# Nanobody substitutions against surface-adhesin protein E-like domain-containing protein

The target is surface-adhesin protein E-like domain-containing protein from a Burkholderiaceae bacterium.

Target sequence: MDLREVNVFVLSNYVFQTSSGEKSVLVRQRLDCNRGRYKILAFKSFSKTNAKGNMIISNGVSKGWLYIAPRTPDSILQKIVCSG

Starting nanobody, numbered sequentially rather than by an antibody scheme: QVQLQESGGGLVQPGGSLRLSCAASGSISGIYRMGWYRQAPGKQRELVAAIDIYGSTNYADSVKGRFTISRDNAKNTVYLQMNSLKPEDTAVYYCTAADFMRAREYWGQGTQVTVSS

This is the structural model for those sequences.
């Protein structure tokens, strides 16, 4: 019984356009609150902020689990999502 | 922070091979794509190859069939195998990494590749 796995979308806006022309990226994650780990299920990147403009890269193949390091943005996301 | 360290550049004869490495260290959990760009003197920076966390690759037309990008997840390292090198491949090669958690693209310091007789 897995009680604390949560799907989360993370939208990130680049301050400066990436070398591939990206201004934002939307990432779908599966967060395992009990083990402090996540996996990236999909990402899409876009030419404008807030997932607007042209989609530049899209990939949806799940990869293995990644563990959350302390004092990182990942750990802040875990704290918000898993606490409540 | 993410640090990128390139290695493997050098001088090689036309038709030769080199393997570039880029080791990523620091807080790397947000990196979803890494790649190589190059810049020759007086030219614009151009994509060479990129690989995402799913292993999906993208190559510039000028290097397809000659260059191969790969990733060692255990070492957080990407490689660029460069075969059949030509004088026009001469450039500084930069490793890059895109990080969705910090909303940043990181760049290494670059490694020189020179192809001449």
């Amino acid at each position: 019984m897995d009680l604390r796995e949560v799907n989360v979308f993370v939208l990130s806006n680049y301050v400066f356009q990436t070398s591939s022309g990206e201004k934002s990226v939307l990432v779908r994650q599966r967060l395992d609150c009990n083990r402090g780990r996540y996996k990236i299920l999909a990402f899409k990147s876009f030419s404008k902020t807030n997932a607007k403009g042209n989609m530049i890269i899209s990939n949806g193949v799940s990869k293995g689990w990644l563990y959350i390091a302390p004092r990182t943005p990942d750990s802040i996301l875990q704290k918000i999502v898993c606490s409540g | 922070q993410v640090q990128l360290q390139e290695s493997g550049g050098g001088l090689v004869q036309p038709g030769g091979s080199l393997r570039l490495s880029c080791a990523a260290s620091g807080s790397i959990s947000g990196i979803y794509r890494m790649g190589w760009y190059r810049q020759a003197p007086g030219k614009q920076r151009e994509l060479v190859a990129a690989i995402d966390i799913y292993g999906s690759t993208n190559y510039a037309d000028s290097v397809k069939g000659r260059f191969t990008i790969s990733r060692d997840n255990a070492k957080n390292t990407v490689y660029l195998q460069m075969n059949s090198l030509k004088p026009e491949d001469t450039a500084v090669y930069y490793c890059t990494a895109a990080d969705f958690m910090r909303a940043r693209e990181y760049w290494g310091q670059g490694t020189q590749v020179t192809v001449s007789s």

All structures and binding outcomes here are computer predictions, not measurements.

## The binder's three loops

What happens when the starting design takes R33S+I53E, in CDR1 and CDR2?

Predicted binding is reduced. The pair removes a positive charge and replaces a hydrophobic side chain with an acid. Neither the start nor the variant can be placed reliably on the target, so contacts offer no explanation. The start remains the running best.

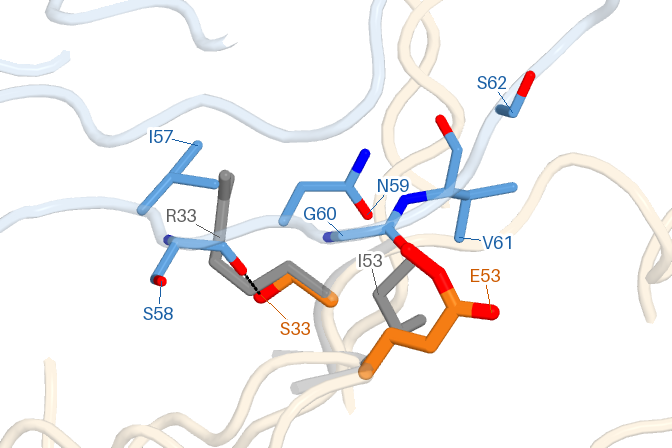
R33S+I53E near target Ile57 to Ser62, with the old binder laid onto the new pose, old side chains gray, new ones orange and target residues blue. Dashes in these pictures mark polar contacts in a single prediction; the description keeps to bonds found in a majority of the models.

How does S27T+Y32R+A103I compare?

It underperforms in silico. CDR1 gains a methyl group and trades an aromatic ring for a positive charge, while CDR3 gains hydrophobic bulk. The binding arrangement stays uncertain, and no single substitution can be blamed.

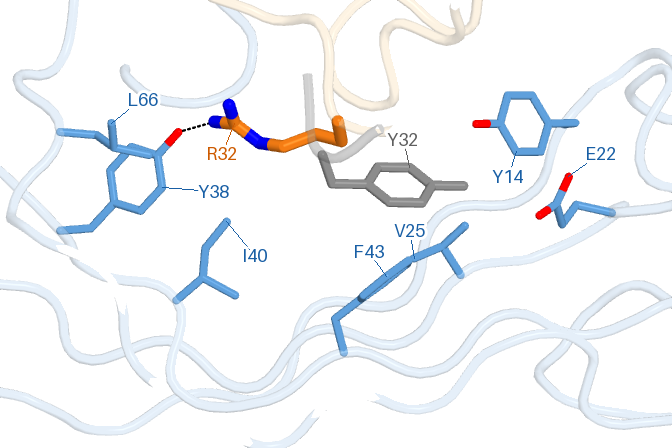
Y32R with target Tyr14, Glu22, Val25 and Phe43.

What does S56G do in CDR2?

Predicted binding is essentially unchanged. Glycine removes a hydroxyl and frees the backbone, but the nanobody still has no well-defined position on the target. The substitution is not kept.

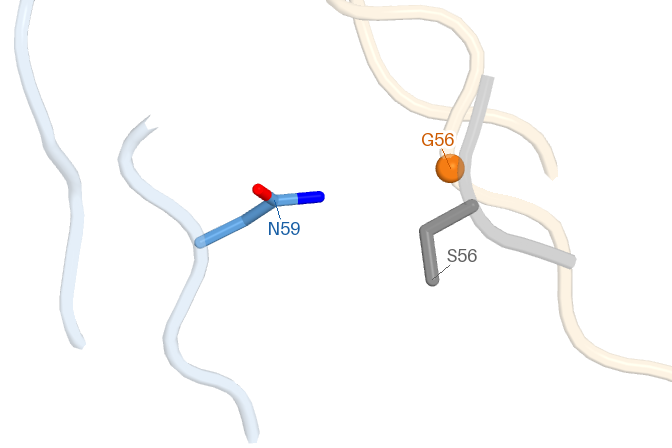
S56G beside target Asn59.

What about tyrosines in CDR2 and CDR3, with S56Y+A98Y?

Computed binding goes down. Aromatic rings can bury plenty of surface when they meet a matching site, but no dependable complex emerges to show where these would sit.

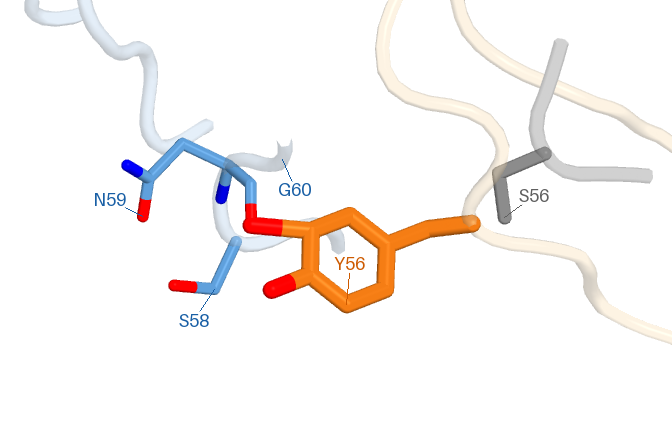
S56Y with target Ser58, Asn59 and Gly60.

How does I53L+A98R, in the same loops, fare?

Predicted binding is improved, and this variant becomes the running best. A defined complex now appears. Binder Leu53 rests against target Ile40, a natural hydrophobic pairing. Binder Arg98 forms a salt bridge with target Glu22 and hydrogen bonds to Ser19 and Ser20 in the adjacent target loop. Arginine's long, charged side chain suits this polar patch, although the two substitutions cannot be credited separately.

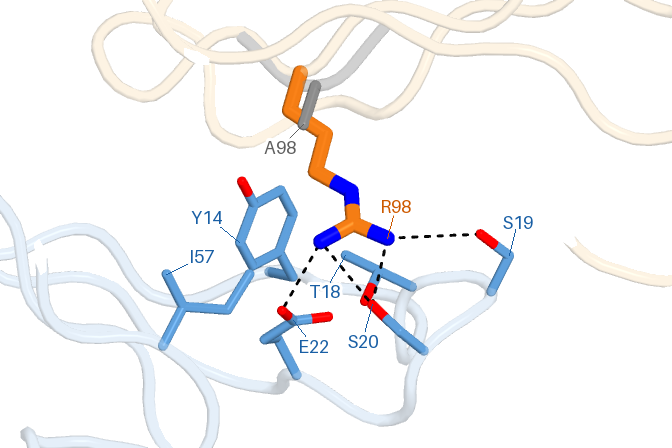
A98R with target Thr18, Ser19, Ser20 and Glu22.

## The target's helix and nearby strands

What follows from S29D+M101R+R102Y, in CDR1 and CDR3?

Predicted binding is weaker than for the running best. Binder Ser29 hydrogen bonds to Asp74 in the target's helix, whereas Asp29 loses those bonds, perhaps through charge repulsion. Binder Met101 lies against target Val10, Pro73, Asp74 and Leu77. Its arginine replacement gains a salt bridge to Asp74 and hydrogen bonds to target Gln29 and Tyr38, but gives up Val10, Pro73 and Leu77. Binder Tyr102 touches target Pro73, as Arg102 does. The new polar bonds apparently do not repay the losses.

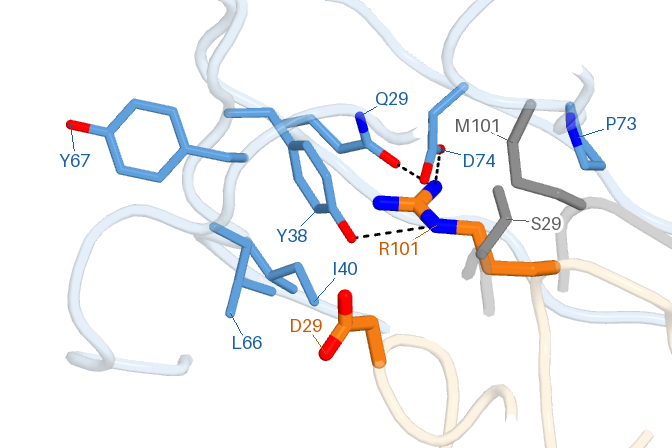
M101R and S29D with target Gln29, Tyr38, Pro73 and Asp74.

What is the effect of L53M+F100L+M101R?

Computed binding goes down sharply, and the complex is no longer well defined. In the running best, binder Leu53 meets target Ile40, and binder Phe100 lies across target Val10, Val27, Gln29 and Ile40. Disturbing both, while putting a charge at neighbouring position 101, plausibly undermines the hydrophobic centre of the interface.

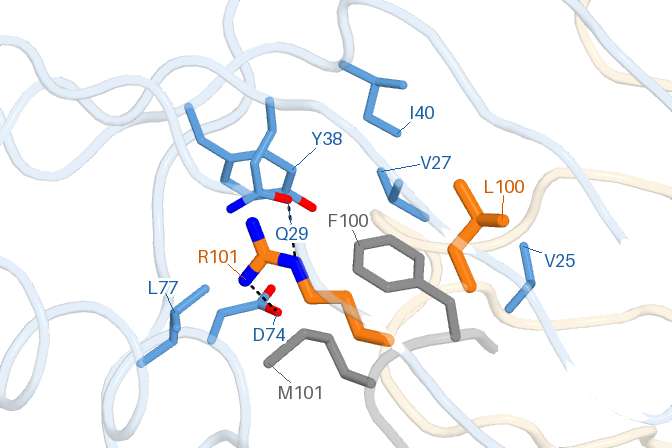
M101R and F100L with target Val27, Gln29, Ile40, Asp74 and Leu77.

How does the CDR1 pair S29N+I31L perform?

It is predicted to be deleterious. Binder Ser29 bonds to target Asp74, while binder Ile31 has no persistent partner. Both replacements are chemically mild, yet the variant's placement becomes uncertain, so contacts cannot reveal which is responsible.

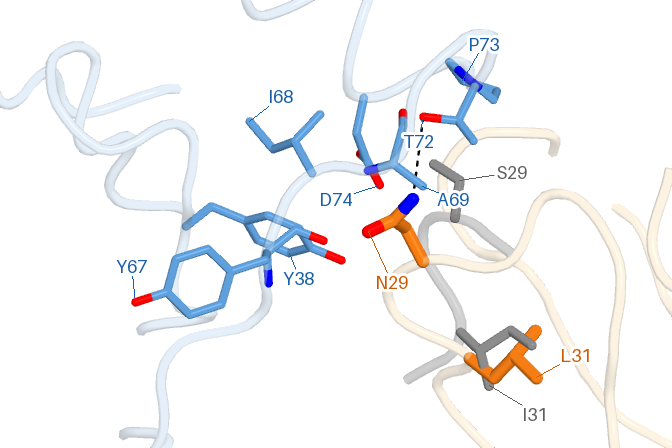
S29N and I31L with target Tyr67, Thr72, Pro73 and Asp74.

What does F100L do on its own?

Predicted binding is reduced, and the defined pose is lost. Leucine is still hydrophobic and could in principle keep the backbone hydrogen bond to target Ser12. The likelier problem is shape: it lacks the broad ring that covers the target's strands around Val10, Val27 and Ile40.

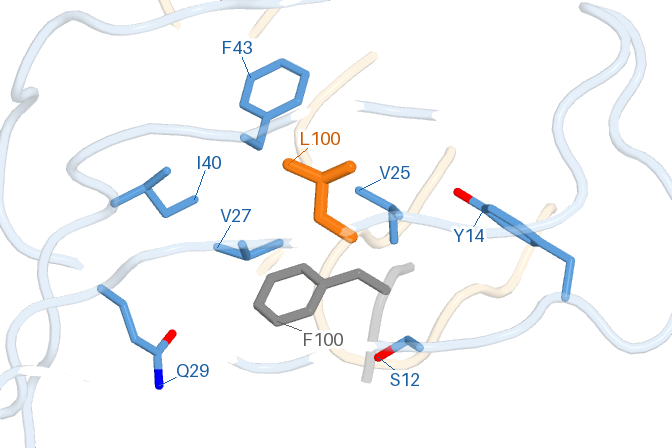
F100L with target Ser12, Val27, Gln29 and Ile40.

How does S29R+D99E compare with the running best?

The variant underperforms in silico. Arginine might seem a good partner for target Asp74, but it is far longer than the serine that bonds there. Binder Asp99, in CDR3, only grazes target Tyr14. Without a trustworthy pose for the variant, the cause stays open.

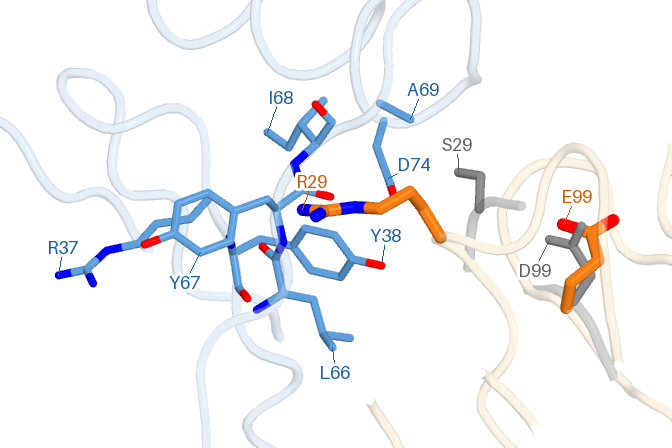
S29R and D99E, laid onto the earlier design's pose, with target Tyr38, Tyr67 and Asp74.

## CDR2 and the tip of CDR3

What comes of R33V+Y54W+S56I, in CDR1 and CDR2?

The combination is predicted to be about neutral and is not carried forward. Binder Trp54 spreads onto target Ile40, Phe43 and Ser62, but lacks the tyrosine's hydrogen bond to target Asn59. Binder Ile56 leans on Asn59, while Val33 gives up the arginine's contact with target Ile57. Binder Phe100 also leaves target Val10, so gains and losses may cancel.

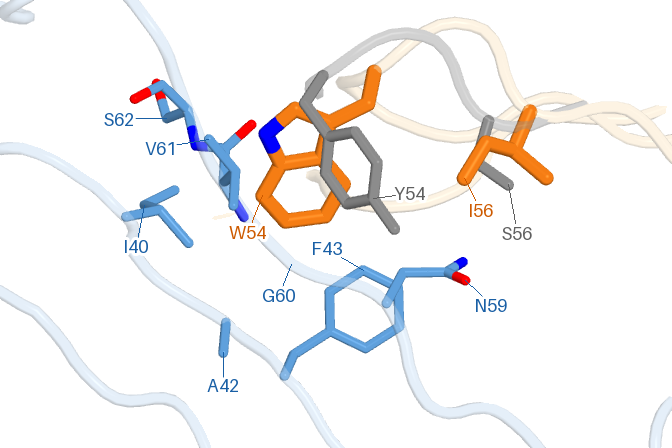
Y54W and S56I with target Ile40, Phe43, Asn59 and Ser62.

What does M101W do in CDR3?

Computed binding goes up, making this the running best. Tryptophan keeps methionine's contacts with target Val10, Pro73, Asp74 and Leu77 and adds a hydrogen bond to Asp74. A large nonpolar ring carrying an NH donor seems well matched to a hydrophobic site with an acidic edge. The gain comes despite some lost packing by binder Ser29, Phe100 and Arg102.

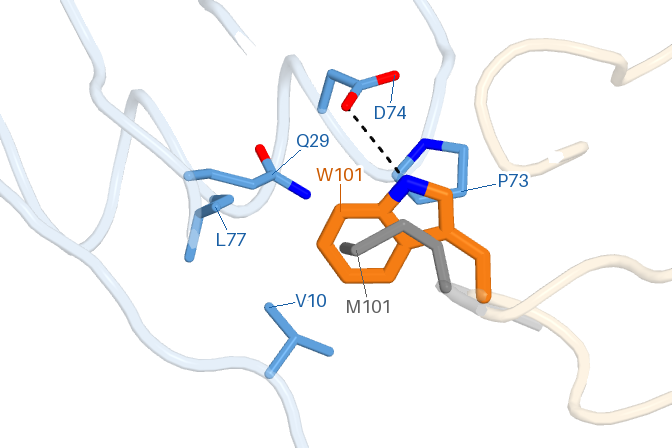
M101W with target Val10, Pro73, Asp74 and Leu77.

What happens with R33S+Y54G, in CDR1 and CDR2?

Predicted binding is much stronger, and the pair joins the running best. Binder Arg33 loses its contact with target Ile57. Tyr54 of the binder has extensive contacts, including target Ile40, Phe43, Asn59 and Val61, whereas glycine only skims that surface. However, binder Tyr32 now touches and hydrogen bonds to target Glu22, and binder Asp52 settles against target Asn59.

Removing bulk may let the loops seat better, though the contacts hardly explain so large a gain. R33S also appeared in the weaker R33S+I53E variant, so its own contribution is unknown.

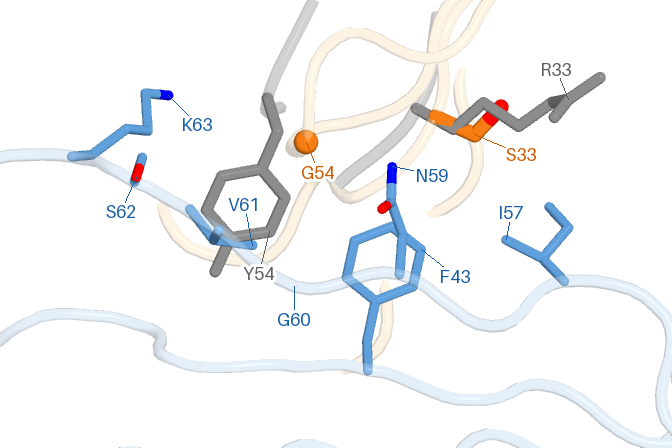
Y54G and R33S with target Phe43, Ile57, Asn59 and Val61.

How does D52S+S56H+E105Q, spanning CDR2 and CDR3, fare?

Predicted binding is greatly reduced, and the nanobody can no longer be positioned with confidence. In the running best, binder Asp52 and Ser56 hydrogen bond to target Asn59, while binder Glu105 bonds to both the side chain and backbone of target Ser19. Altering these separate polar attachments together may be too disruptive, but their shares cannot be distinguished.

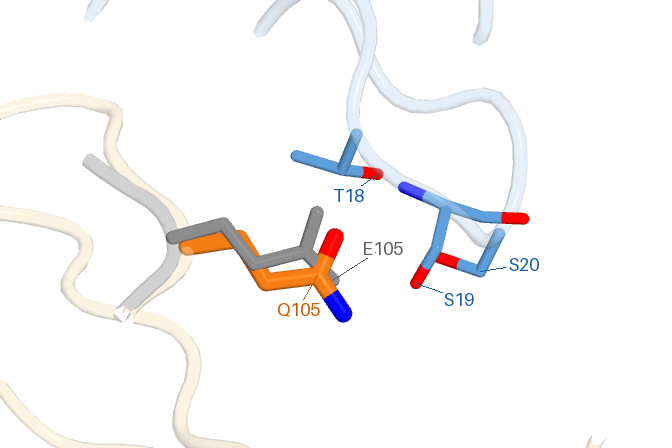
E105Q, laid onto the earlier design's pose, with target Thr18, Ser19 and Ser20.

## Around target Asp74 and Glu22

What is the result of I28T+S29N+D52E, in CDR1 and CDR2?

This variant outperforms the running best in silico and replaces it. Binder Asn29 keeps a hydrogen bond to target Asp74 while reaching target Leu66 and the backbone of Tyr67, as suits an amide that can both donate and accept. Binder Glu52 meets target Ile57 instead of Phe43 and Asn59, and position 28 has no lasting contact either way. Binder Trp101 switches its hydrogen bond from target Asp74 to Tyr38.

S29N was also part of the weaker S29N+I31L variant, so its value may depend on the surrounding sequence, and it cannot take sole credit.

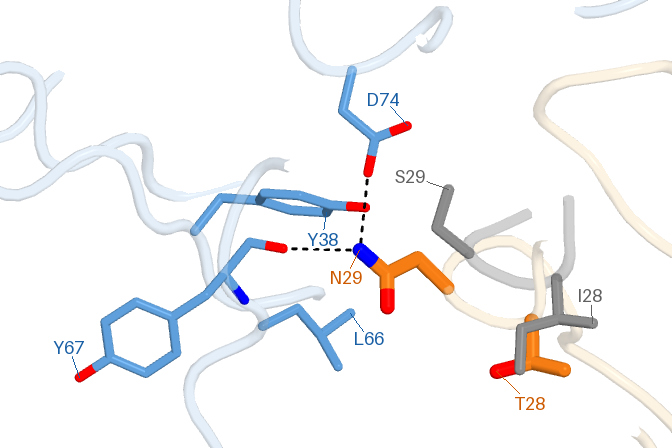
S29N and I28T with target Tyr38, Leu66, Tyr67 and Asp74.

What does the CDR3 pair R98K+R102G do?

Computed binding goes down. Binder Lys98 reproduces arginine's contacts, including the salt bridge to target Glu22, but Gly102 loses target Pro73. Elsewhere, binder Tyr32 leaves Glu22, and binder Asn29 loses its bond to the target's Tyr67 backbone. The lost Pro73 contact or a more flexible CDR3 could be responsible, though lysine is not cleared.

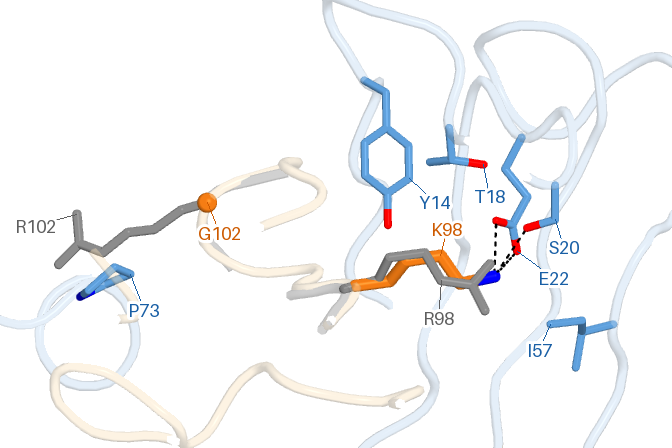
R98K and R102G with target Thr18, Ser20, Glu22 and Pro73.

How about N29R+R102L?

The pair is predicted to be strongly deleterious. Binder Arg29 still reaches target Leu66 and Tyr67 but does not bond to Asp74, despite the opposite charge. Binder Leu102 fails to hold target Pro73, and binder Trp101 loses target Gln29 and Tyr38. Both substitutions thus appear to loosen the region around the helix.

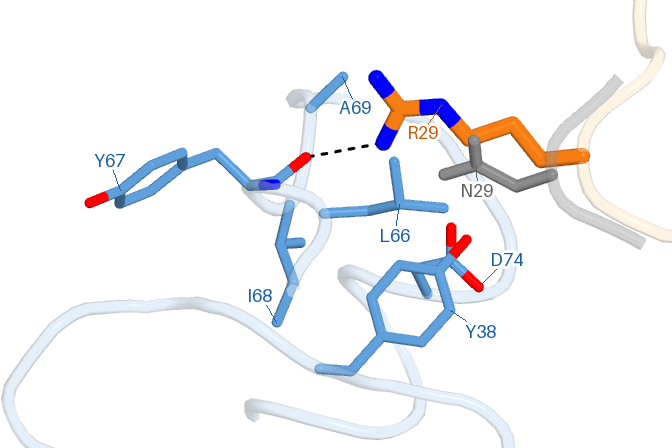
N29R with target Tyr38, Leu66, Tyr67 and Asp74.

What is the effect of W101F+R102V in CDR3?

Predicted binding is far weaker. Binder Phe101 still touches target Tyr38, Pro73 and Asp74, but misses Val10, Gln29 and Leu77 and has no NH to bond with Tyr38. Binder Val102 only brushes Pro73, and binder Phe100 also loses Val10. The smaller ring probably underfills the site, although the valine may share the blame.

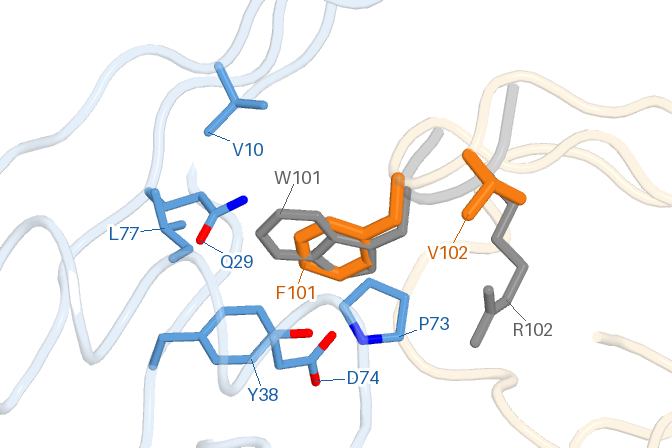
W101F and R102V with target Val10, Gln29, Tyr38, Pro73 and Leu77.

## The whole interface

The best design overall carries I28T+S29N+R33S+D52E+I53L+Y54G+A98R+M101W. Its predicted binding is far stronger than that of the start, and its interface is modelled with confidence.

Final sequence: QVQLQESGGGLVQPGGSLRLSCAASGSTNGIYSMGWYRQAPGKQRELVAAIELGGSTNYADSVKGRFTISRDNAKNTVYLQMNSLKPEDTAVYYCTARDFWRAREYWGQGTQVTVSS

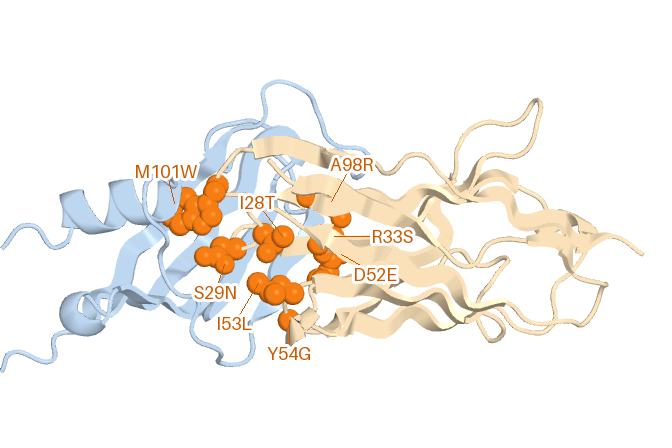
The final complex, with the target pale blue, the binder pale orange and side chains that differ from the start as orange spheres.

The predictions favor an aromatic centre in CDR3: binder Phe100 over target Val10, Val27 and Ile40, and binder Trp101 between the target's strands and helix, hydrogen bonded to Tyr38. These preferences have the firmest support, since single substitutions test both positions. Binder Leu53 extends the hydrophobic patch to target Ile40 and Val61.

Around that centre, the predictions favor well-placed polar groups. Binder Arg98 and Tyr32 engage target Glu22, while binder Glu105 and the framework residues Tyr37 and Trp107 meet target Ser19. A compact, neutral hydrogen bonder such as asparagine suits binder position 29, beside target Asp74, and Arg102 lies against target Pro73. Small residues at binder positions 33 and 54 are favored as a pair.

The changes to avoid are leucine at binder position 100 and, on the evidence of combined substitutions only, a charge at 29, arginine or phenylalanine at 101, and replacement of Arg102. Extra contacts or an added salt bridge do not by themselves ensure stronger predicted binding.